# Mutating an antibody Fv against chorismate mutase

The target was chorismate mutase from an Alphaproteobacteria bacterium: MKKTLKPYRAEIDRLDDQILKLLGQRFGVVRKVAKIKIKHDIPAFLGDRVAQVRERAAAQGPKYGIDPEFLRTLYTLIIYQSCATEDLIKYEAKLKKKA

The starting binder was an antibody Fv made of a heavy and a light variable domain: VH: QVQLQESGPGLVKPSQTLSLTCTVSGGSISGLLYAWSWIRQPPGKGLEWIGVIFLNGRTSYSPSLKSRVSISWDTSKNQFSLKLSSVTPADTAVYYCARSDDPLFPSRFAYWGQGTMVTVSS VL: QSALTQPPSVSGTPGQSVTISCAGANNFEIDDESLSWYQQLPGTAPKLMIYKASERASGIPDRFSGSKSGNTASLTISGLQAEDEADYYCASQKSFRRSVFGTGTKLTVL

A model of the two together, with the target as the first chain:
Amino acid sequence: MKKTLKPYRAEIDRLDDQILKLLGQRFGVVRKVAKIKIKHDIPAFLGDRVAQVRERAAAQGPKYGIDPEFLRTLYTLIIYQSCATEDLIKYEAKLKKKA
Amino acid sequence: QVQLQESGPGLVKPSQTLSLTCTVSGGSISGLLYAWSWIRQPPGKGLEWIGVIFLNGRTSYSPSLKSRVSISWDTSKNQFSLKLSSVTPADTAVYYCARSDDPLFPSRFAYWGQGTMVTVSS
Amino acid sequence: QSALTQPPSVSGTPGQSVTISCAGANNFEIDDESLSWYQQLPGTAPKLMIYKASERASGIPDRFSGSKSGNTASLTISGLQAEDEADYYCASQKSFRRSVFGTGTKLTVL
Repeated sequence: MKKTLKPYRAEIDRLDDQILKLLGQRFGVVRKVAKIKIKHDIPAFLGDRVAQVRERAAAQGPKYGIDPEFLRTLYTLIIYQSCATEDLIKYEAKLKKKA
Repeated sequence: QVQLQESGPGLVKPSQTLSLTCTVSGGSISGLLYAWSWIRQPPGKGLEWIGVIFLNGRTSYSPSLKSRVSISWDTSKNQFSLKLSSVTPADTAVYYCARSDDPLFPSRFAYWGQGTMVTVSS
Repeated sequence: QSALTQPPSVSGTPGQSVTISCAGANNFEIDDESLSWYQQLPGTAPKLMIYKASERASGIPDRFSGSKSGNTASLTISGLQAEDEADYYCASQKSFRRSVFGTGTKLTVL
């Protein structure tokens, strides 16, 4: 491995740490939203909002020099995990109410 | 153009496992961008969603069938399969496979197989 | 109680317009993005006609249109033709991974 790549790999590692931190914060908000949805009897899956979030992310692609289709795929995975997290929280809340 | 084709036995005895395969041509089953579903229709009755496989092998099943159903895929053969255990005559239906082009909206069934009739009878 | 209820049958004469409804149950909210309509001709597989509540699938004539008002979606077929005689289904999803079909409507062309 050439020494000339080392500082750039370090910069990528720092950026990746920031990405992971922000994803963790985002999932923290998702968990709070799930509890609010339970309290107010709001469905976990809101298709119009799901589509809006993904399309907003894709539309930002040109601004940051990122392919809109890549962003659409990335947000499909993020949103999938968010919806799965909300479903789990709602399911666990139902079990506690039965108990 | 993607095409789906169901295959399997047309007659299955009660208490056995119904096993069907959907062969996909004109496109790859591999990937994160599609959802792959099984749907059935008893004679003279409406469509009933059975389940989906998507996103690296994640599955979801109809609650009424969940205890008896599994869906799997074989990417090397470009196929996905349905198994329904402990069948009764109530499981007699035409069985369809389908592809949805958006894994977050799997109810958007863009491509369908022709369907295959499965009769459950002694 | 069915999550998506359709009238069992609808009829019309050639050249007329007919509307097929799809009503969500009180505990099932229909959203535009998840709503689709299928035509099933006798002896054939269903065919996607409308998705996102109002967008026509590729190759579908513009005499087929979809709309939604409140928790009721509608498929409208204008300029009714004999070949439109079929069963029609709406579909939606209860979650990002659980699909549901409507009860189905038989359209008869008199």

The site was largely helical and drew on two stretches of the target. One ran from the loop residues Phe45 and Leu46 through Gly47, Asp48, Val50 and Ala51 to Arg54. The other included Thr73, Thr76, Leu77, Ile79, Tyr80, Cys83, Ala84 and Asp87. In the starting design, CDR-H3 and CDR-L3 reached both stretches, CDR-L1 faced the first, and CDR-H1 and CDR-H2 lay along the second. Residues are numbered sequentially along each chain, not by an antibody scheme.

Each round tested one mutation on the running best, which at first was the starting design. All structures and all shifts in binding were computed predictions, and none was checked by experiment.

Round 1. Light Arg97→Met left predicted affinity about the same. The arginine, in CDR-L3, had formed a salt bridge with target Asp87, whereas the uncharged methionine only grazed target Tyr80. Giving up the ion pair at no evident cost suggested that it contributed little, as often happens when water competes for the charged groups. The arginine was retained.

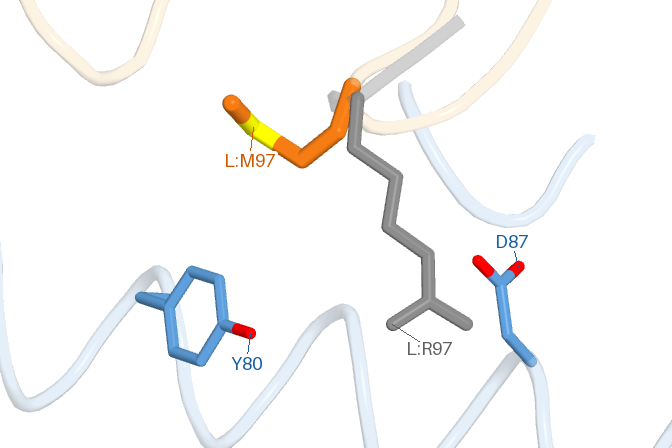
Light Arg97→Met beside target Tyr80 and Asp87, with the old side chain in gray, the new one in orange and target residues in blue. Here and below, any dashes link polar atoms that lie close in one sampled model; some don't hold up in repeat predictions, and the text doesn't count them.

Round 2. Light Lys94→Glu made no appreciable difference to predicted affinity and was set aside. Neither side chain at this CDR-L3 position kept a lasting contact with the target, which probably explains why even a charge reversal was tolerated. Elsewhere, light Asp31 gained a hydrogen bond to the backbone of target Gly47, without apparent benefit.

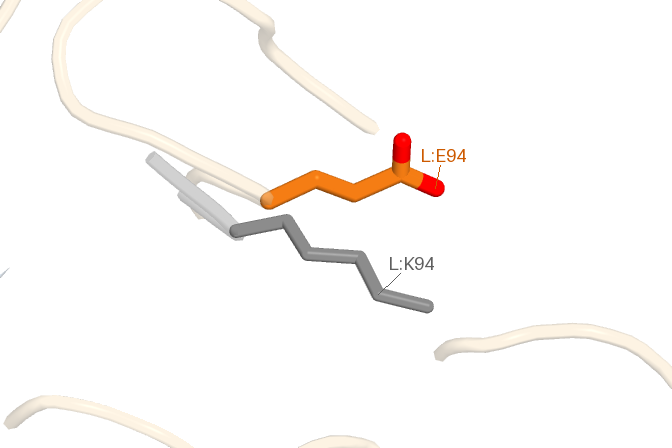
Light Lys94→Glu, with no target residue near enough to be drawn.

Round 3. With heavy Arg58→Trp, predicted affinity held steady. The arginine in CDR-H2 had rested against target Tyr80 and hydrogen-bonded to it. Tryptophan stayed against Tyr80 and reached target Ala84, but the hydrogen bond disappeared, as did the contact between heavy Leu55 and Tyr80. The broader ring may have gained about as much as it displaced, and the running best did not change.

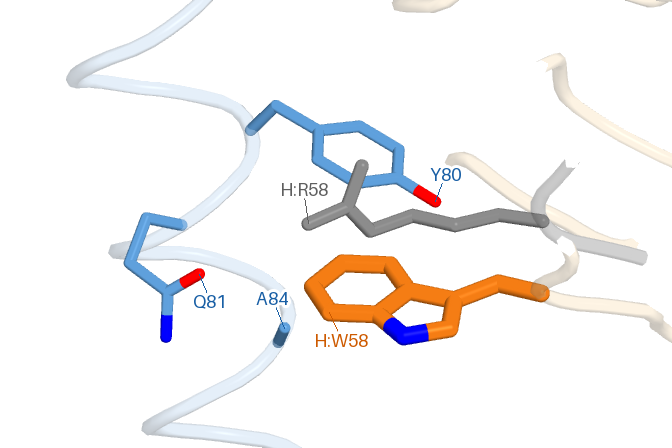
Heavy Arg58→Trp near target Tyr80, Gln81 and Ala84.

Round 4. Heavy Gly31→Ser was neutral for predicted affinity. Serine adds a small polar side chain and restricts the backbone more than glycine does, but neither residue engaged the target steadily from this part of CDR-H1. The neighboring heavy Leu32 picked up a contact with target Thr73, apparently too minor to matter. The glycine stayed.

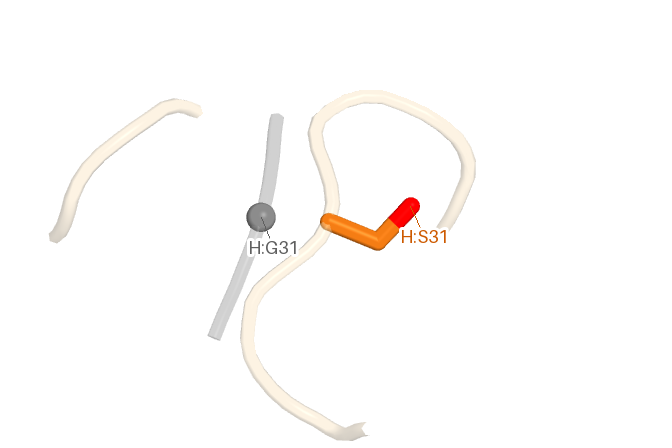
Heavy Gly31→Ser, with no target residue within drawing distance.

Round 5. After heavy Phe109→Leu, predicted affinity was essentially unchanged. This CDR-H3 position had no persistent contact with the target, whether it carried the aromatic ring or the smaller aliphatic group. Light Phe96 lost touch with target Ala84, an indirect change that seemed to cost little. The mutation was not carried forward.

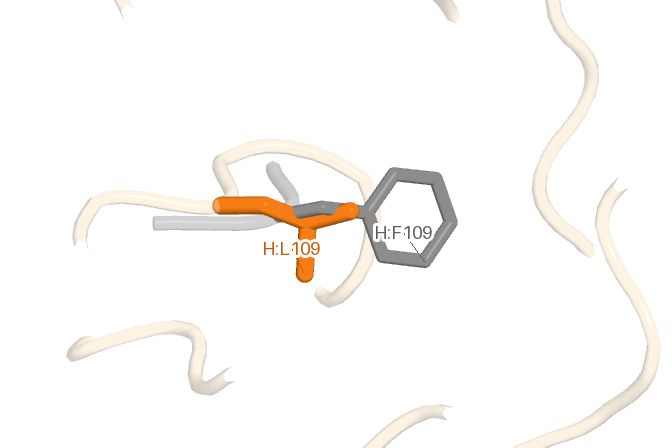
Heavy Phe109→Leu, with no target residue close enough to appear.

Round 6. Heavy Asp102→Glu decreased predicted affinity and was rejected. Both acids formed a salt bridge from CDR-H3 to target Arg54, so the contacts alone did not explain the loss. Glutamate is longer by one methylene group and has another rotatable bond, and it may have made the same bridge with more strain or a greater loss of freedom. Conserving the charge was not enough at this position.

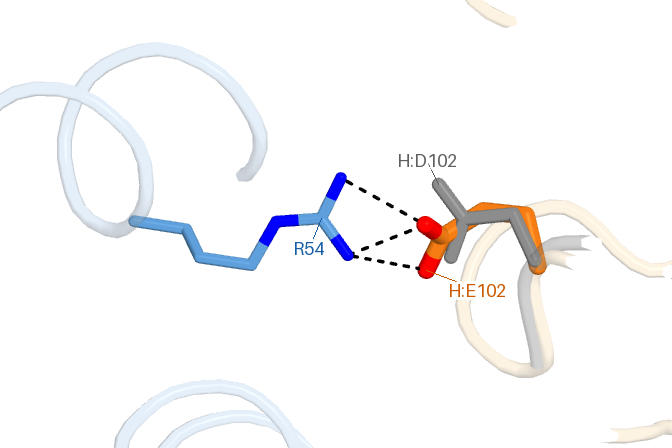
Heavy Asp102→Glu facing target Arg54.

Round 7. Heavy Pro103→Ile produced a large increase in predicted affinity. The proline in CDR-H3 had only brushed target Thr76, while isoleucine settled against both Thr76 and Tyr80. Heavy Leu33 also gained contact with target Thr76, although heavy Arg58 lost its hydrogen bond to target Tyr80. A branched hydrocarbon suits the methyl group of a threonine and the ring of a tyrosine, so the gain plausibly came from covering nonpolar surface that proline had left open. Releasing proline's constraint on the backbone may also have helped. This variant became the running best.

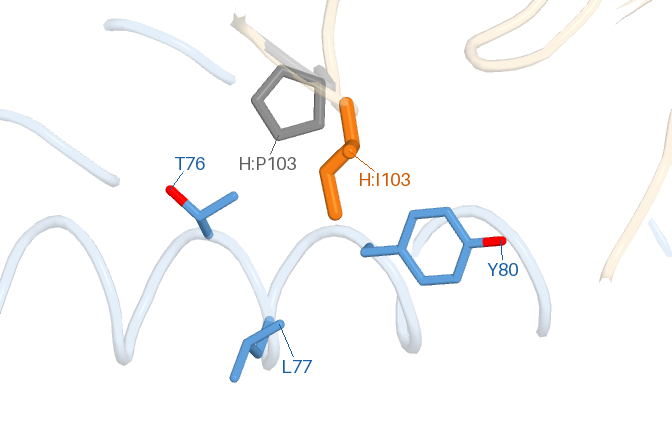
Heavy Pro103→Ile among target Thr76, Leu77 and Tyr80.

Round 8. At the adjacent position, heavy Leu104→Phe decreased predicted affinity sharply. Leucine had nestled among target Val50, Thr76, Ile79 and Tyr80, between the two stretches of the site. Phenylalanine kept those partners and added target Phe45 and Arg54, but other contacts gave way: heavy Ile103 left target Tyr80, heavy Phe105 left target Val50, and light Asp31 left target Gly47. The rigid ring was probably too bulky for the space and pushed its neighbors off the surface. A residue can thus touch more of the target while the interface as a whole suffers. Leucine was kept.

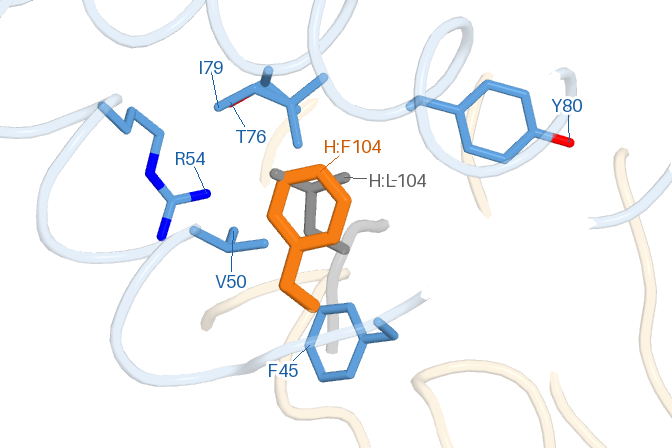
Heavy Leu104→Phe with target Phe45, Val50, Arg54, Thr76, Ile79 and Tyr80.

Round 9. Heavy Phe54→Asp increased predicted affinity and joined heavy Ile103 in the running best. The phenylalanine in CDR-H2 had simply leaned on target Tyr80, whereas aspartate preserved the contact and added a hydrogen bond. Light Arg97 gave up its salt bridge with target Asp87 to lie against Tyr80 and hydrogen-bond to it as well, and heavy Phe105 reached target Ala51. A tyrosine hydroxyl can both donate and accept hydrogen bonds, so the likely benefit was a better set of polar partners for Tyr80, whose ring already had nonpolar neighbors.

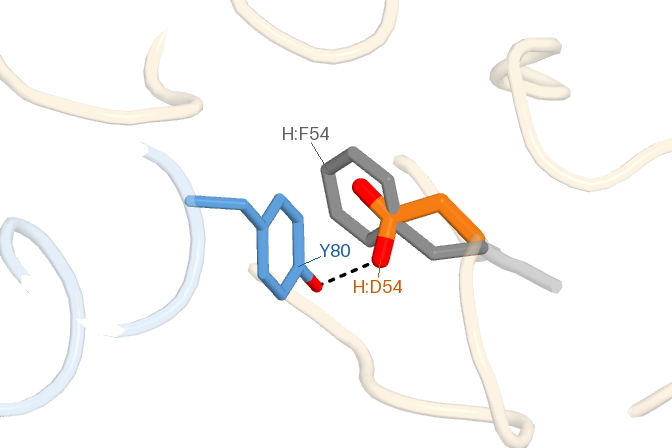
Heavy Phe54→Asp next to target Tyr80.

Round 10. When light Phe96→Leu was tried, predicted affinity decreased. From CDR-L3, the phenylalanine had spanned target Phe45, Tyr80, Cys83, Ala84 and Asp87, and leucine fell short of Ala84 and Asp87. Heavy Ile103 also lost contact with target Thr76, heavy Phe105 parted from target Ala51, and light Arg97 lost its hydrogen bond to target Tyr80. A new contact between light Glu33 and target Asp48 did not compensate. This broad patch seemed to need the reach of a flat ring, which may also have steadied the surrounding interface. Phenylalanine remained in place.

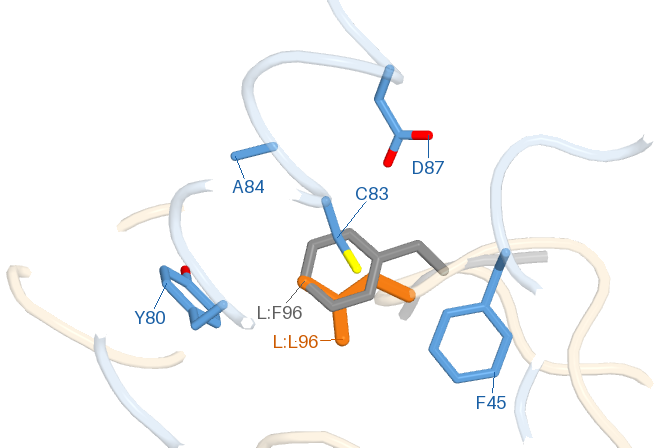
Light Phe96→Leu with target Phe45, Tyr80, Cys83, Ala84 and Asp87.

Round 11. Light Gln93→Val had no clear effect on predicted affinity. Glutamine in CDR-L3 had only skimmed target Phe45, and valine met it more fully, as suits a hydrophobic group beside an aromatic ring. Heavy Phe105 gained contact with target Arg54, and light Asp32 was no longer close to the like charge of target Asp48. However, light Glu33 lost its contact with target Gly47 and its backbone hydrogen bond to Asp48. These shifts may have canceled out, and the mutation was not adopted.

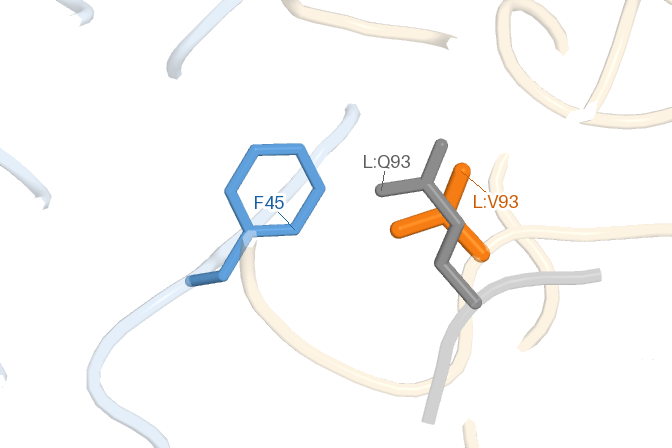
Light Gln93→Val beside target Phe45.

Round 12. Light Glu33→Tyr left predicted affinity roughly where it had been. Glutamate in CDR-L1 had touched target Gly47 and Ala51 and made a backbone hydrogen bond to target Asp48, while tyrosine retained only the contact with Ala51. Removing a negative charge near Asp48 might have offset the losses, or those contacts may have been worth little. The running best kept its glutamate.

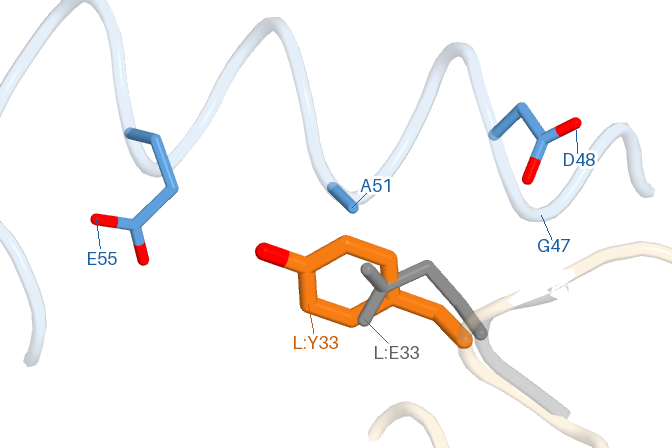
Light Glu33→Tyr near target Gly47, Asp48, Ala51 and Glu55.

Round 13. Heavy Leu33→Ser scarcely moved predicted affinity. Leucine in CDR-H1 had lain against target Thr73 and Thr76, and the short, polar serine made no stable contact at all. The result suggested that this edge of the interface bore little of the load. With nothing gained, the leucine was left in place.

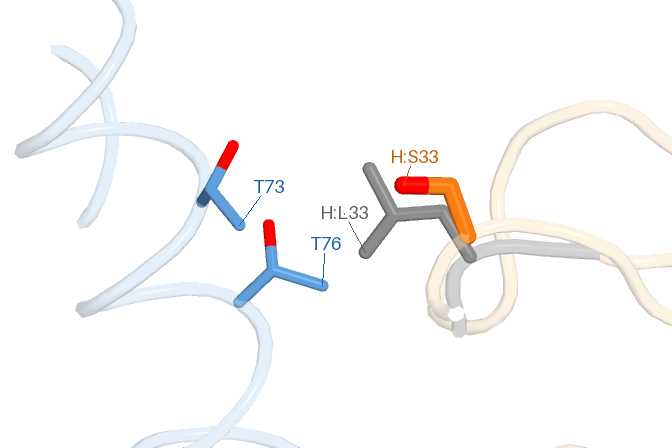
Heavy Leu33→Ser with target Thr73 and Thr76.

Round 14. For heavy Phe105→Tyr, predicted affinity was on a par with the running best. Phenylalanine in CDR-H3 had covered target Phe45, Gly47, Val50 and Ala51. Tyrosine covered much the same surface and formed hydrogen bonds to the backbone of Gly47 and Ala51. Polar groups must shed water before they can pair at an interface, and the new bonds perhaps only repaid that cost. The mutation was dropped.

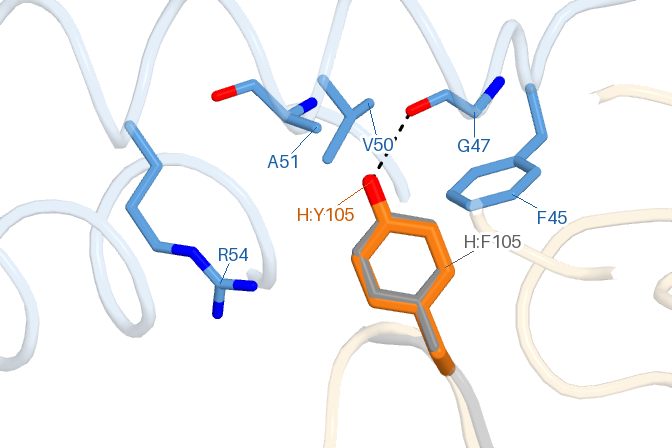
Heavy Phe105→Tyr among target Phe45, Gly47, Val50, Ala51 and Arg54.

Round 15. Light Asp31→Tyr brought an increase in predicted affinity and was kept. The aspartate in CDR-L1 had touched target Gly47 while holding its negative charge close to target Asp48. Tyrosine stretched along target Phe45, Leu46, Gly47 and Asp48 and hydrogen-bonded to the backbone of Phe45. The rest of the loop adjusted too: light Asp32 moved away from Asp48 and lost its backbone hydrogen bond there, light Glu33 left Gly47, and light Glu29 brought another negative charge near Asp48. Since some repulsion remained, the wider coverage and new hydrogen bond probably mattered alongside any electrostatic relief.

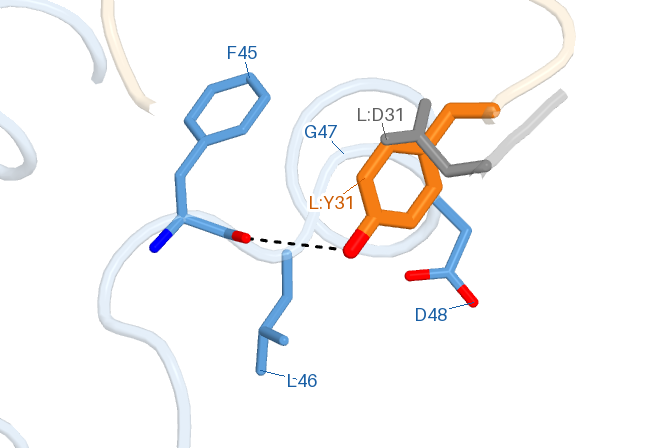
Light Asp31→Tyr alongside target Phe45, Leu46, Gly47 and Asp48.

The best design overall carried heavy Phe54→Asp + heavy Pro103→Ile + light Asp31→Tyr. Its predicted affinity showed a large increase over the start, and its interface was modeled with confidence.

Its sequence was: VH: QVQLQESGPGLVKPSQTLSLTCTVSGGSISGLLYAWSWIRQPPGKGLEWIGVIDLNGRTSYSPSLKSRVSISWDTSKNQFSLKLSSVTPADTAVYYCARSDDILFPSRFAYWGQGTMVTVSS VL: QSALTQPPSVSGTPGQSVTISCAGANNFEIYDESLSWYQQLPGTAPKLMIYKASERASGIPDRFSGSKSGNTASLTISGLQAEDEADYYCASQKSFRRSVFGTGTKLTVL

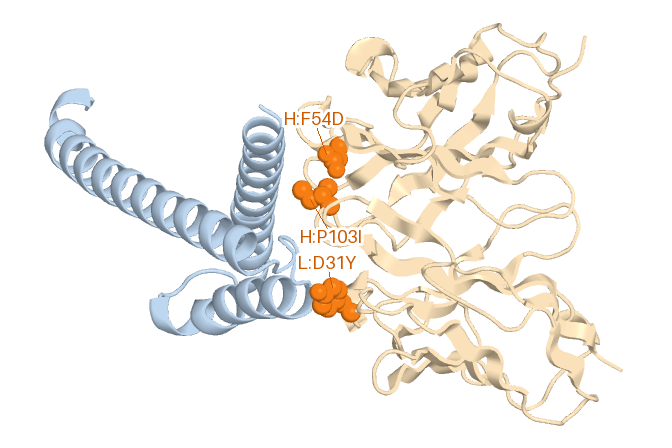
The whole final complex, with the target in pale blue, the binder in pale orange and the side chains that differ from the start as orange spheres.

The predictions favored a closely fitted nonpolar core over target Phe45, Val50, Thr76, Ile79 and Tyr80. That meant branched isoleucine in preference to proline at heavy 103, leucine at heavy 104 and a broad aromatic ring at light 96, with either phenylalanine or tyrosine acceptable at heavy 105. Around the core, they favored aspartate at heavy 54 to hydrogen-bond with target Tyr80, and aspartate at heavy 102 to pair with target Arg54. At light 31, they preferred a neutral tyrosine lying along target Phe45 to Asp48 over an acid facing a like charge.

The changes to avoid were a bulky ring at heavy 104, a longer acid at heavy 102 and a smaller aliphatic group at light 96. Mutations at positions out of contact with the target offered no predicted gain, and the contacts of heavy Leu33 and the salt bridge to target Asp87 appeared dispensable. Above all, the predictions favored side chains sized to fill the center of the site without dislodging their neighbors, with nonpolar cover and hydrogen-bonding partners for target Tyr80.